Engineer: Which surface of the target does the binder cover?

Analyst: A patch of strands and loops, plus the C-terminal end, of a putative bacterial gamma-glutamylcyclotransferase. The binder, a 92-residue minibinder, meets it mainly with its first and third helices. All structures and outcomes here come from computation, with no experimental measurement behind them.

Engineer: The target sequence is MELLFVYGTLREPAIQKKIFGRIIPGSPGVLHGYKISSKEFTDGIYPVIFPQEMDIVKGMVLEVTSSELSNCDEYEGDGYTRFKVTLESGKTAWVYTDVAFG

The starting binder is QNKLNRKVSKEAVKALFELHQEYVNRIRNSKSSEESAEIRIEMLNLLLEKLAEGKMSAEFFLEYMKFARGISDNPELKELYERAIEIIEADQ

Predicted starting complex, target first:
């Protein structure tokens, strides 16, 4: 099982059902050192995170399988990548970020 | 390098965010203002390397540096951030 920190559409039950085939209740989580903002993509406006030493992002922590994480990679597409972070709780989780910030 | 070519690899972006995560942890765990200053200078140099290697966009670099300048209370660090910003903005 993997932990996934989500701050955008993956929090929505309808999206979770589509991507995971199930609704994952999750738990609250906090990520330090980033700010959340909005960015325009070709198919809409979506949240992104940017490094910002003094800020936090509040979100959800989902417990997912490796197969479900692969489904997330396909859903997020070429515009996002994931990396490991340590949450305020001390737990390690995956998080997605926008590659255009790179 | 053409500054209008802003696409970097997913691996480079992932590495940049992981580097930032480590930096924040090191700053939060630093034991003195001298140690914090050393960590910040180290990070500045690493980001300059990533930029020079095409592993980071100028847009990302400038936003990162402008925020660091704005929150710094160390005059020497503020000057270093300002010089880095001026050099890269002149190149835009």
């Amino acid at each position: 099982m993997e932990l996934l920190f989500v701050y955008g559409t993956l929090r929505e039950p309808a999206i979770q059902k589509k991507i995971f085939g199930r609704i994952i209740p999750g738990s609250p989580g906090v990520l330090h050192g980033y700010k959340i903002s909005s960015k325009e993509f070709t198919d809409g406006i979506y949240p992104v995170i940017f490094p910002q030493e003094m800020d936090i992002v509040k979100g959800m922590v989902l417990e997912v399988t490796s197969s479900e994480l692969s489904n997330c990679d396909e859903y997020e597409g070429d515009g996002y990548t994931r990396f490991k972070v340590t949450l305020e709780s001390g737990k390690t989780a995956w998080v997605y970020t926008d590659v255009a910030f790179g | 390098q053409n500054k209008l070519n802003r696409k970097v690899s997913k691996e480079a972006v992932k590495a940049l965010f992981e580097l930032h995560q480590e930096y924040v942890n090191r700053i939060r765990n630093s034991k003195s203002s001298e140690e914090s200053a050393e960590i910040r200078i180290e990070m500045l140099n690493l980001l300059l390397e990533k930029l020079a290697e095409g592993k980071m966009s100028a847009e990302f670099f400038l936003e990162y540096m402008k925020f660091a300048r704005g929150i710094s209370d160390n005059p020497e660090l503020k000057e270093l951030y300002e010089r880095a910003i001026e050099i890269i903005e002149a190149d835009q």

Each candidate is compared with the reference, the best design so far. What does H20Y/F67S do?

Analyst: Binder His20 hydrogen-bonds to the backbone of target Gly33 and touches Tyr34 and Pro51, while binder Phe67 rests against Gln52 and Met54. The modelled interface improves greatly, making this the reference. Tyr20 keeps those contacts and adds a hydrogen bond to the Glu53 backbone, and Ser67 hydrogen-bonds to Gln52. Longer reach at 20 or a small polar group at 67 could be responsible.

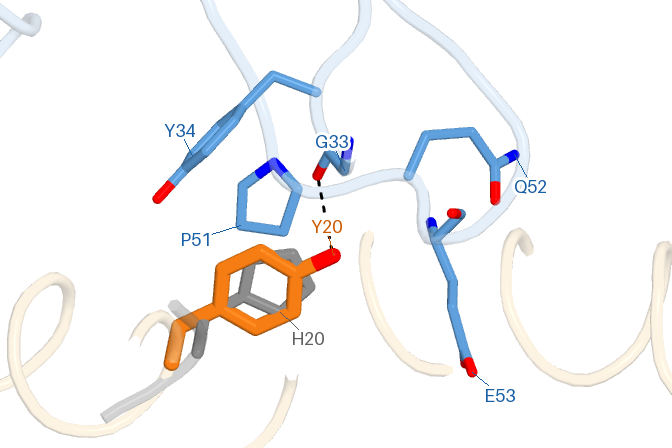
H20Y near target Gly33, Tyr34, Pro51 and Glu53, with the old side chain gray, the new one orange and target residues blue. These views use one predicted model apiece and draw its polar contacts as dashes; the text goes by what most predictions agree on, which may be fewer bonds.

Engineer: What about I71S?

Analyst: Binder Ile71 lies against target Gln52 and Met54. The change is predicted to be neutral, so the reference stands. Ser71 hydrogen-bonds to Gln52, perhaps offsetting the lost nonpolar contact.

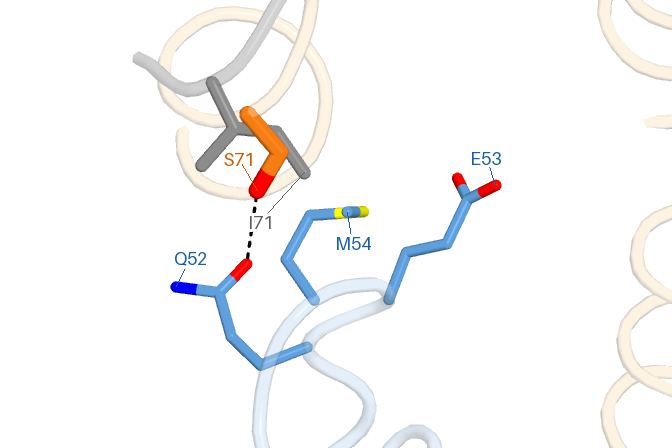
I71S beside target Gln52, Glu53 and Met54.

Engineer: And V13A/E63Q?

Analyst: Binder Val13 touches target Thr81 and Val99. Binder Glu63 forms a salt bridge with Lys35 and meets Phe50 and Phe101. This candidate comes out behind in the prediction. Ala13 retains only Val99, and Gln63 only Phe50. Either loss might matter, and the pair cannot separate them.

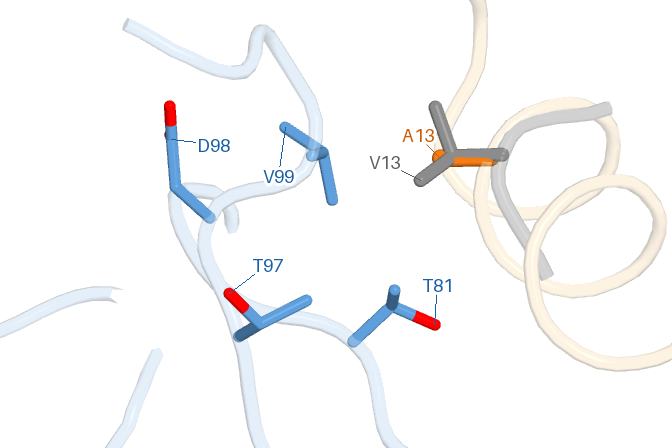
V13A with target Thr81, Thr97, Asp98 and Val99.

Engineer: How does F17L fare?

Analyst: Binder Phe17 sits among target Tyr34, Pro51, Phe83 and Thr97. Leucine there is predicted to be deleterious. It keeps Phe83 and picks up Phe101 but loses the rest, suggesting that this largely aromatic site needs a broad, flat ring to span it.

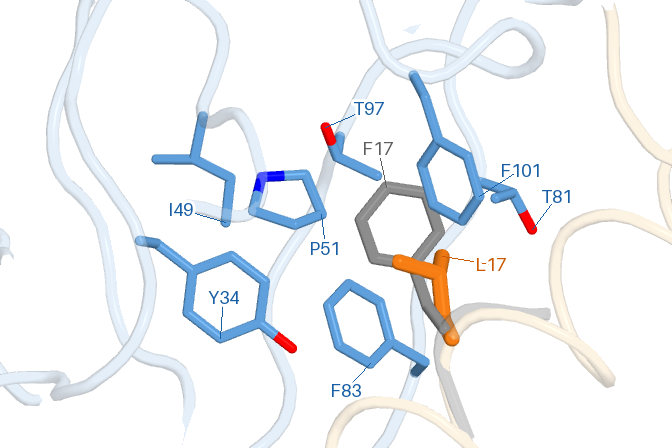
F17L among target Tyr34, Pro51, Phe83, Thr97 and Phe101.

Engineer: What happens with S67L/I71M?

Analyst: Binder Ser67 has its hydrogen bond to target Gln52, and Ile71 touches Gln52 and Met54. The modelled interface deteriorates sharply. Leu67 contacts Lys35, Phe50 and Gln52 without that bond, while Met71 keeps isoleucine's partners. Nonpolar bulk may suit this partly polar spot poorly, though neither change is isolated.

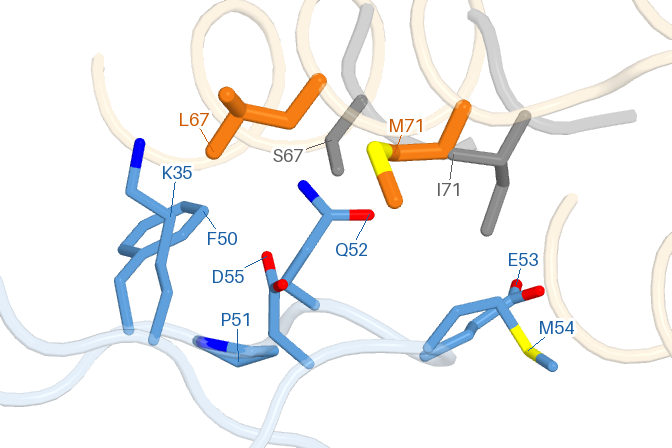
S67L/I71M near target Lys35, Phe50, Gln52 and Met54.

Engineer: Where does R6A/K10Q land?

Analyst: Binder Arg6 only grazes target Ala100. Binder Lys10 hydrogen-bonds to the backbones of Gly77 and Tyr80 and touches Asp78, Thr81 and Val99. The candidate scores below the reference. Ala6 makes no lasting contact, and Gln10 bonds to the backbone of Asp78 instead of Gly77, keeping Tyr80. Both changes remove positive charge near an acidic loop, a possible cause.

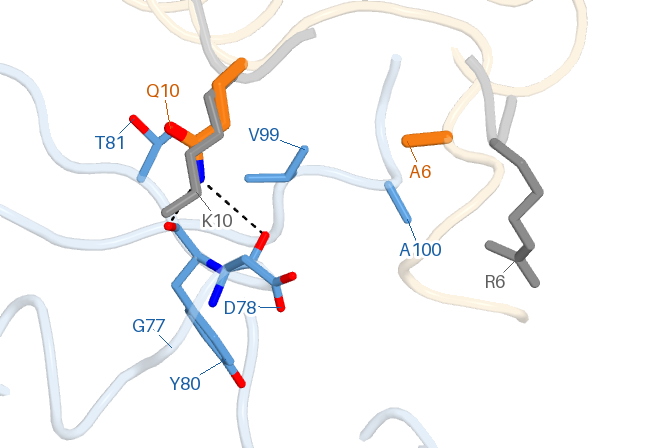
R6A/K10Q with target Gly77, Asp78, Tyr80, Thr81, Val99 and Ala100.

Engineer: What about Q21R/E59R?

Analyst: Binder Gln21 hydrogen-bonds to target Tyr34 and touches Val85, whereas Glu59 has no regular partner. The pair is predicted to bind much worse. Arg21 leaves Tyr34 and hydrogen-bonds to Thr86, alongside Lys84 and Val85, and Arg59 meets Gly102. Binder Lys10 also loses its backbone bonds, so the arginines may together shift how the binder sits.

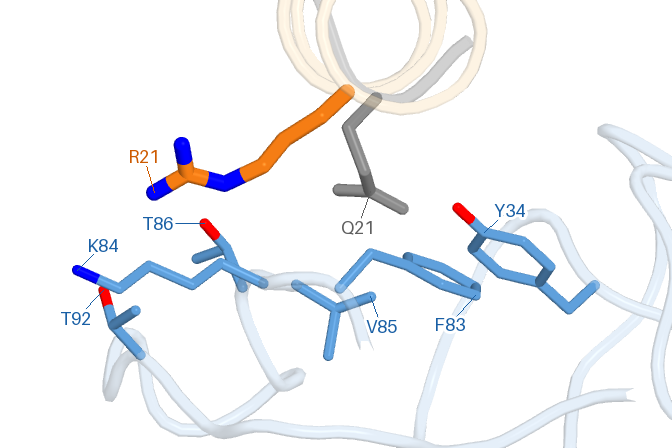
Q21R near target Tyr34, Lys84, Val85 and Thr86.

Engineer: And S67Y?

Analyst: This replaces the binder serine bonded to target Gln52, and it comes out behind in the prediction. Tyr67 lies along Gln52 and Glu53 and hydrogen-bonds to Asp55 and the Met54 backbone. Those gains leave the result unexplained, although the designs with phenylalanine or leucine here also trail serine, hinting that small size matters.

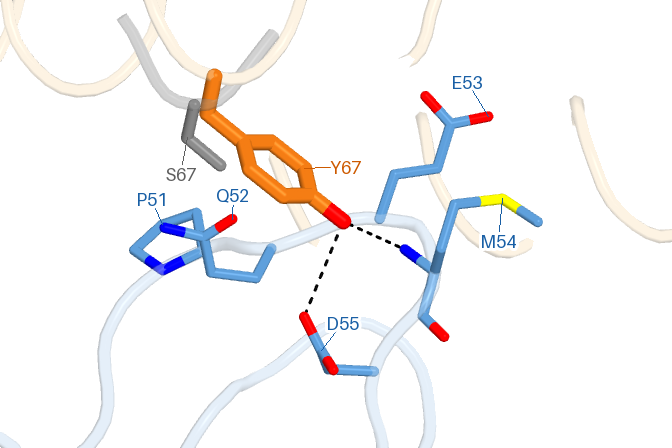
S67Y along target Gln52, Glu53, Met54 and Asp55.

Engineer: What does V24Y do?

Analyst: In the reference, binder Val24 has no consistent contact with the target. The change is predicted to be beneficial and joins the reference. Tyr24 reaches target His32, Gly33 and Glu53, probably covering surface that valine is too short to meet. Binder Tyr20 gives up its bond to the Glu53 backbone, so that bond seems dispensable.

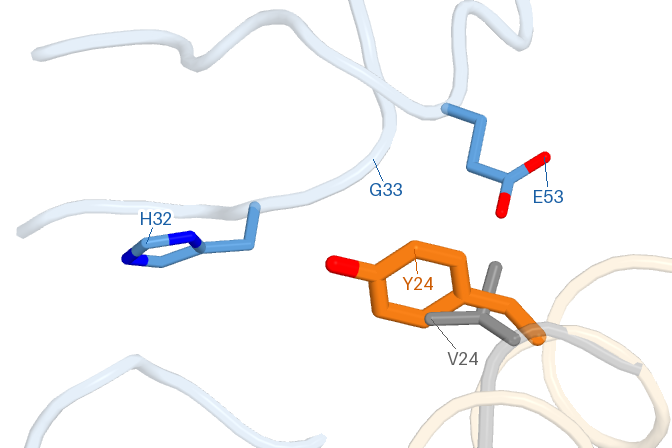
V24Y with target His32, Gly33 and Glu53.

Engineer: How about F60L/E63K?

Analyst: Binder Phe60 nestles against target Phe50, Pro51, Phe101 and Gly102, while Glu63 pairs with Lys35 and touches Phe50. This candidate scores far below the reference. Leu60 only brushes Phe101, Lys63 keeps Phe50 without the salt bridge, and binder Tyr64 loses Phe50. The aromatic cluster appears to loosen, though the pair does not show which change drives that.

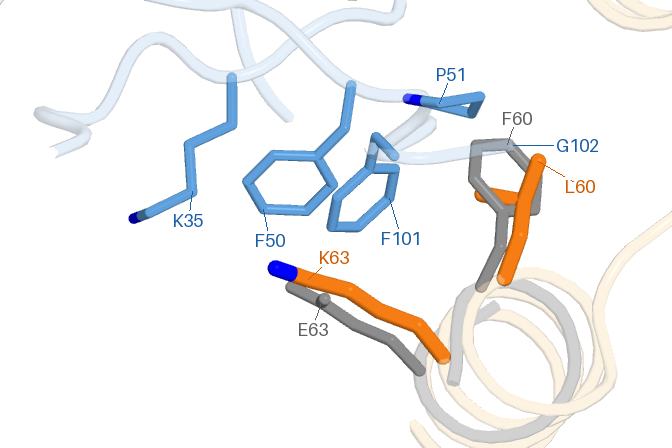
F60L/E63K near target Lys35, Phe50, Pro51, Phe101 and Gly102.

Engineer: And E63K alone?

Analyst: It reverses the charge of the binder glutamate paired with target Lys35, and is predicted to be neutral. Lys63 still touches Phe50. The salt bridge apparently adds little, as is common for charge pairs exposed to water. The reference keeps Glu63.

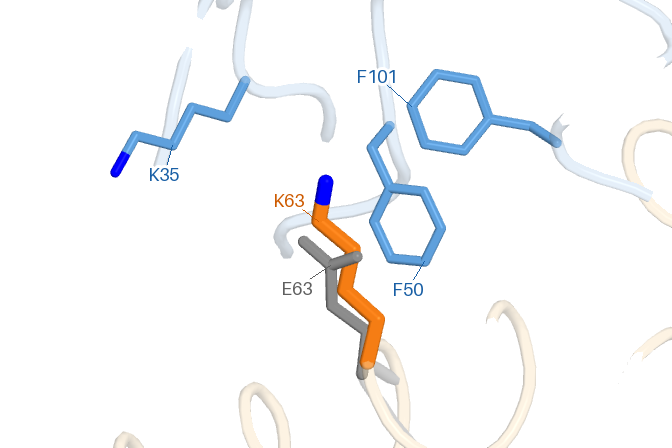
E63K with target Lys35, Phe50 and Phe101.

Engineer: What about A15E/E63K?

Analyst: Binder Ala15 has no stable target contact, and Glu63 has its usual partners, Lys35 and Phe50. The candidate scores level with the reference, which stays. Glu15 remains unengaged, while Lys63 touches Phe50 and Phe101. Position 15 probably tolerates charge because it lies outside the interface.

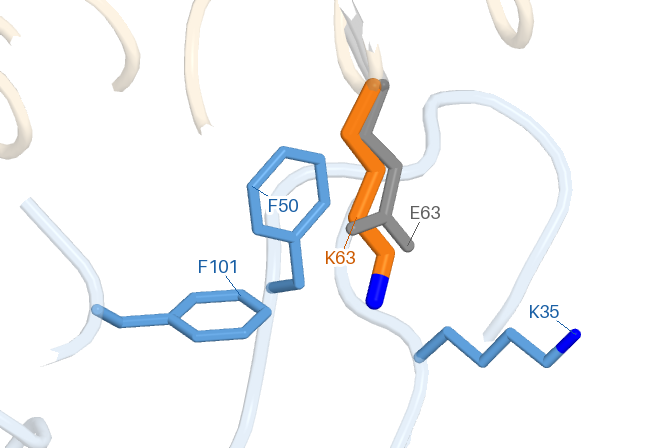
E63K, in the A15E/E63K candidate, beside target Lys35, Phe50 and Phe101.

Engineer: How does E59K/E63K do?

Analyst: Binder Glu59 has no persistent partner, while Glu63 meets target Lys35 and Phe50. The modelled interface deteriorates greatly. Lys59 skims Phe101, Lys63 disengages, and binder Phe60 and Tyr64 both lose Phe50, despite new contacts from binder Arg28 to His32 and Phe61 to Pro51. Since E63K alone is neutral, the cost seems to come from adding Lys59, perhaps by displacing the third helix.

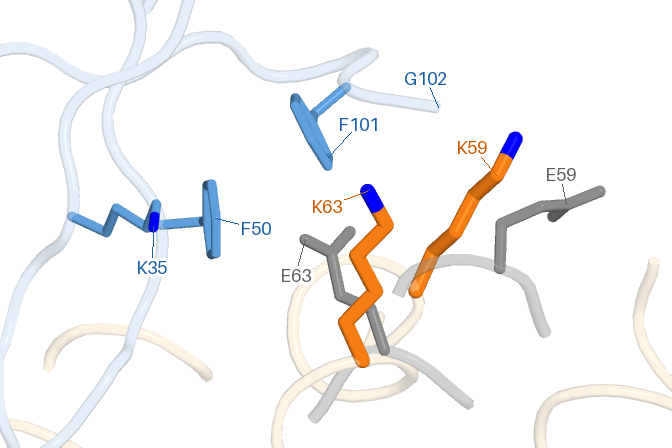
E59K/E63K near target Lys35, Phe50, Phe101 and Gly102.

Engineer: And F60L by itself?

Analyst: It removes the binder ring lying against target Phe50, Pro51, Phe101 and Gly102, and is predicted to bind worse. Leu60 keeps all but Pro51, and binder Tyr64 loses Phe50, so leucine likely fills the site less well. The drop is smaller than with F60L/E63K, suggesting that position 63 matters more once the ring is gone.

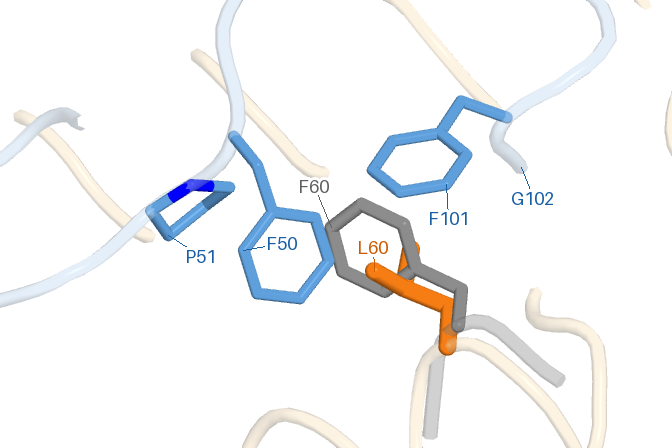
F60L among target Phe50, Pro51, Phe101 and Gly102.

Engineer: What happens with E59K/F60L?

Analyst: Binder Glu59 is unpartnered, and Phe60 occupies that same site between target Phe50 and Phe101. The pair comes out far behind in the prediction. Lys59 grazes Phe101, Leu60 retains only Phe101, and binder Glu63 loses Lys35 and Phe50. Tyr64 leaves Phe50 too, although binder Phe61 gains Pro51. Lys59 appears to compound the cost of leucine.

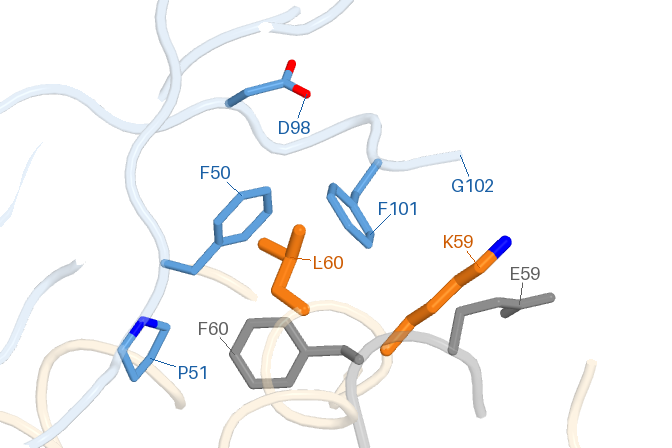
E59K/F60L with target Phe50, Pro51, Phe101 and Gly102.

Engineer: And E59K alone?

Analyst: Binder Glu59 holds no lasting contact to lose. The change is predicted to be deleterious. Lys59 only brushes target Phe101 and Gly102. Binder Tyr64 moves from Phe50 to Glu53, Ile71 loses Glu53, and Phe61 gains Pro51. Direct contacts do not explain the result, but positive charge here may alter how the third helix settles.

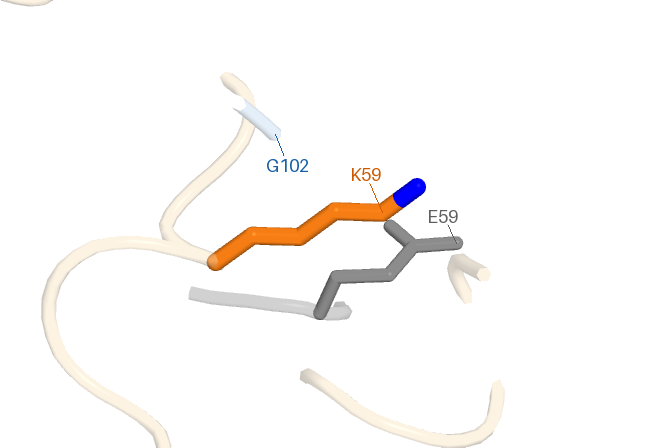
E59K next to target Gly102.

Engineer: Which design is best overall?

Analyst: The one carrying H20Y/V24Y/F67S. It scores far above the starting binder, and its interface is predicted with confidence. Its sequence is QNKLNRKVSKEAVKALFELYQEYYNRIRNSKSSEESAEIRIEMLNLLLEKLAEGKMSAEFFLEYMKSARGISDNPELKELYERAIEIIEADQ

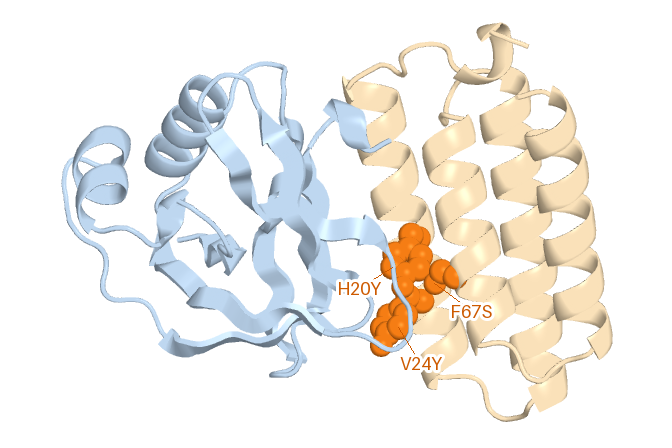
The whole final complex, with the target pale blue, the binder pale orange and the side chains that differ from the start as orange spheres.

Engineer: So what does this target want from a binder?

Analyst: The predictions favor an aromatic core: binder Phe17 against target Tyr34, Pro51 and Phe83, and binder Phe60, supported by Tyr64, against Phe50 and Pro51. Leucine falls short at both 17 and 60. They also favor tyrosine at 24, reaching target His32 and Gly33, and small, polar serine at 67 beside Gln52. Tyr20 belongs to the best design, though its own contribution is not isolated.

Binder Lys10, Val13 and Gln21 look worth keeping for their contacts with the target's Gly77 to Tyr80 stretch, Thr81 and Tyr34 respectively, but that evidence comes only from paired changes. There is some freedom at binder positions 15 and 71, and at 63 while Glu59 and Phe60 remain. The predictions argue against bulk at 67, smaller side chains in the aromatic core, and positive charge at 59, even though the glutamate there has no fixed partner on the target.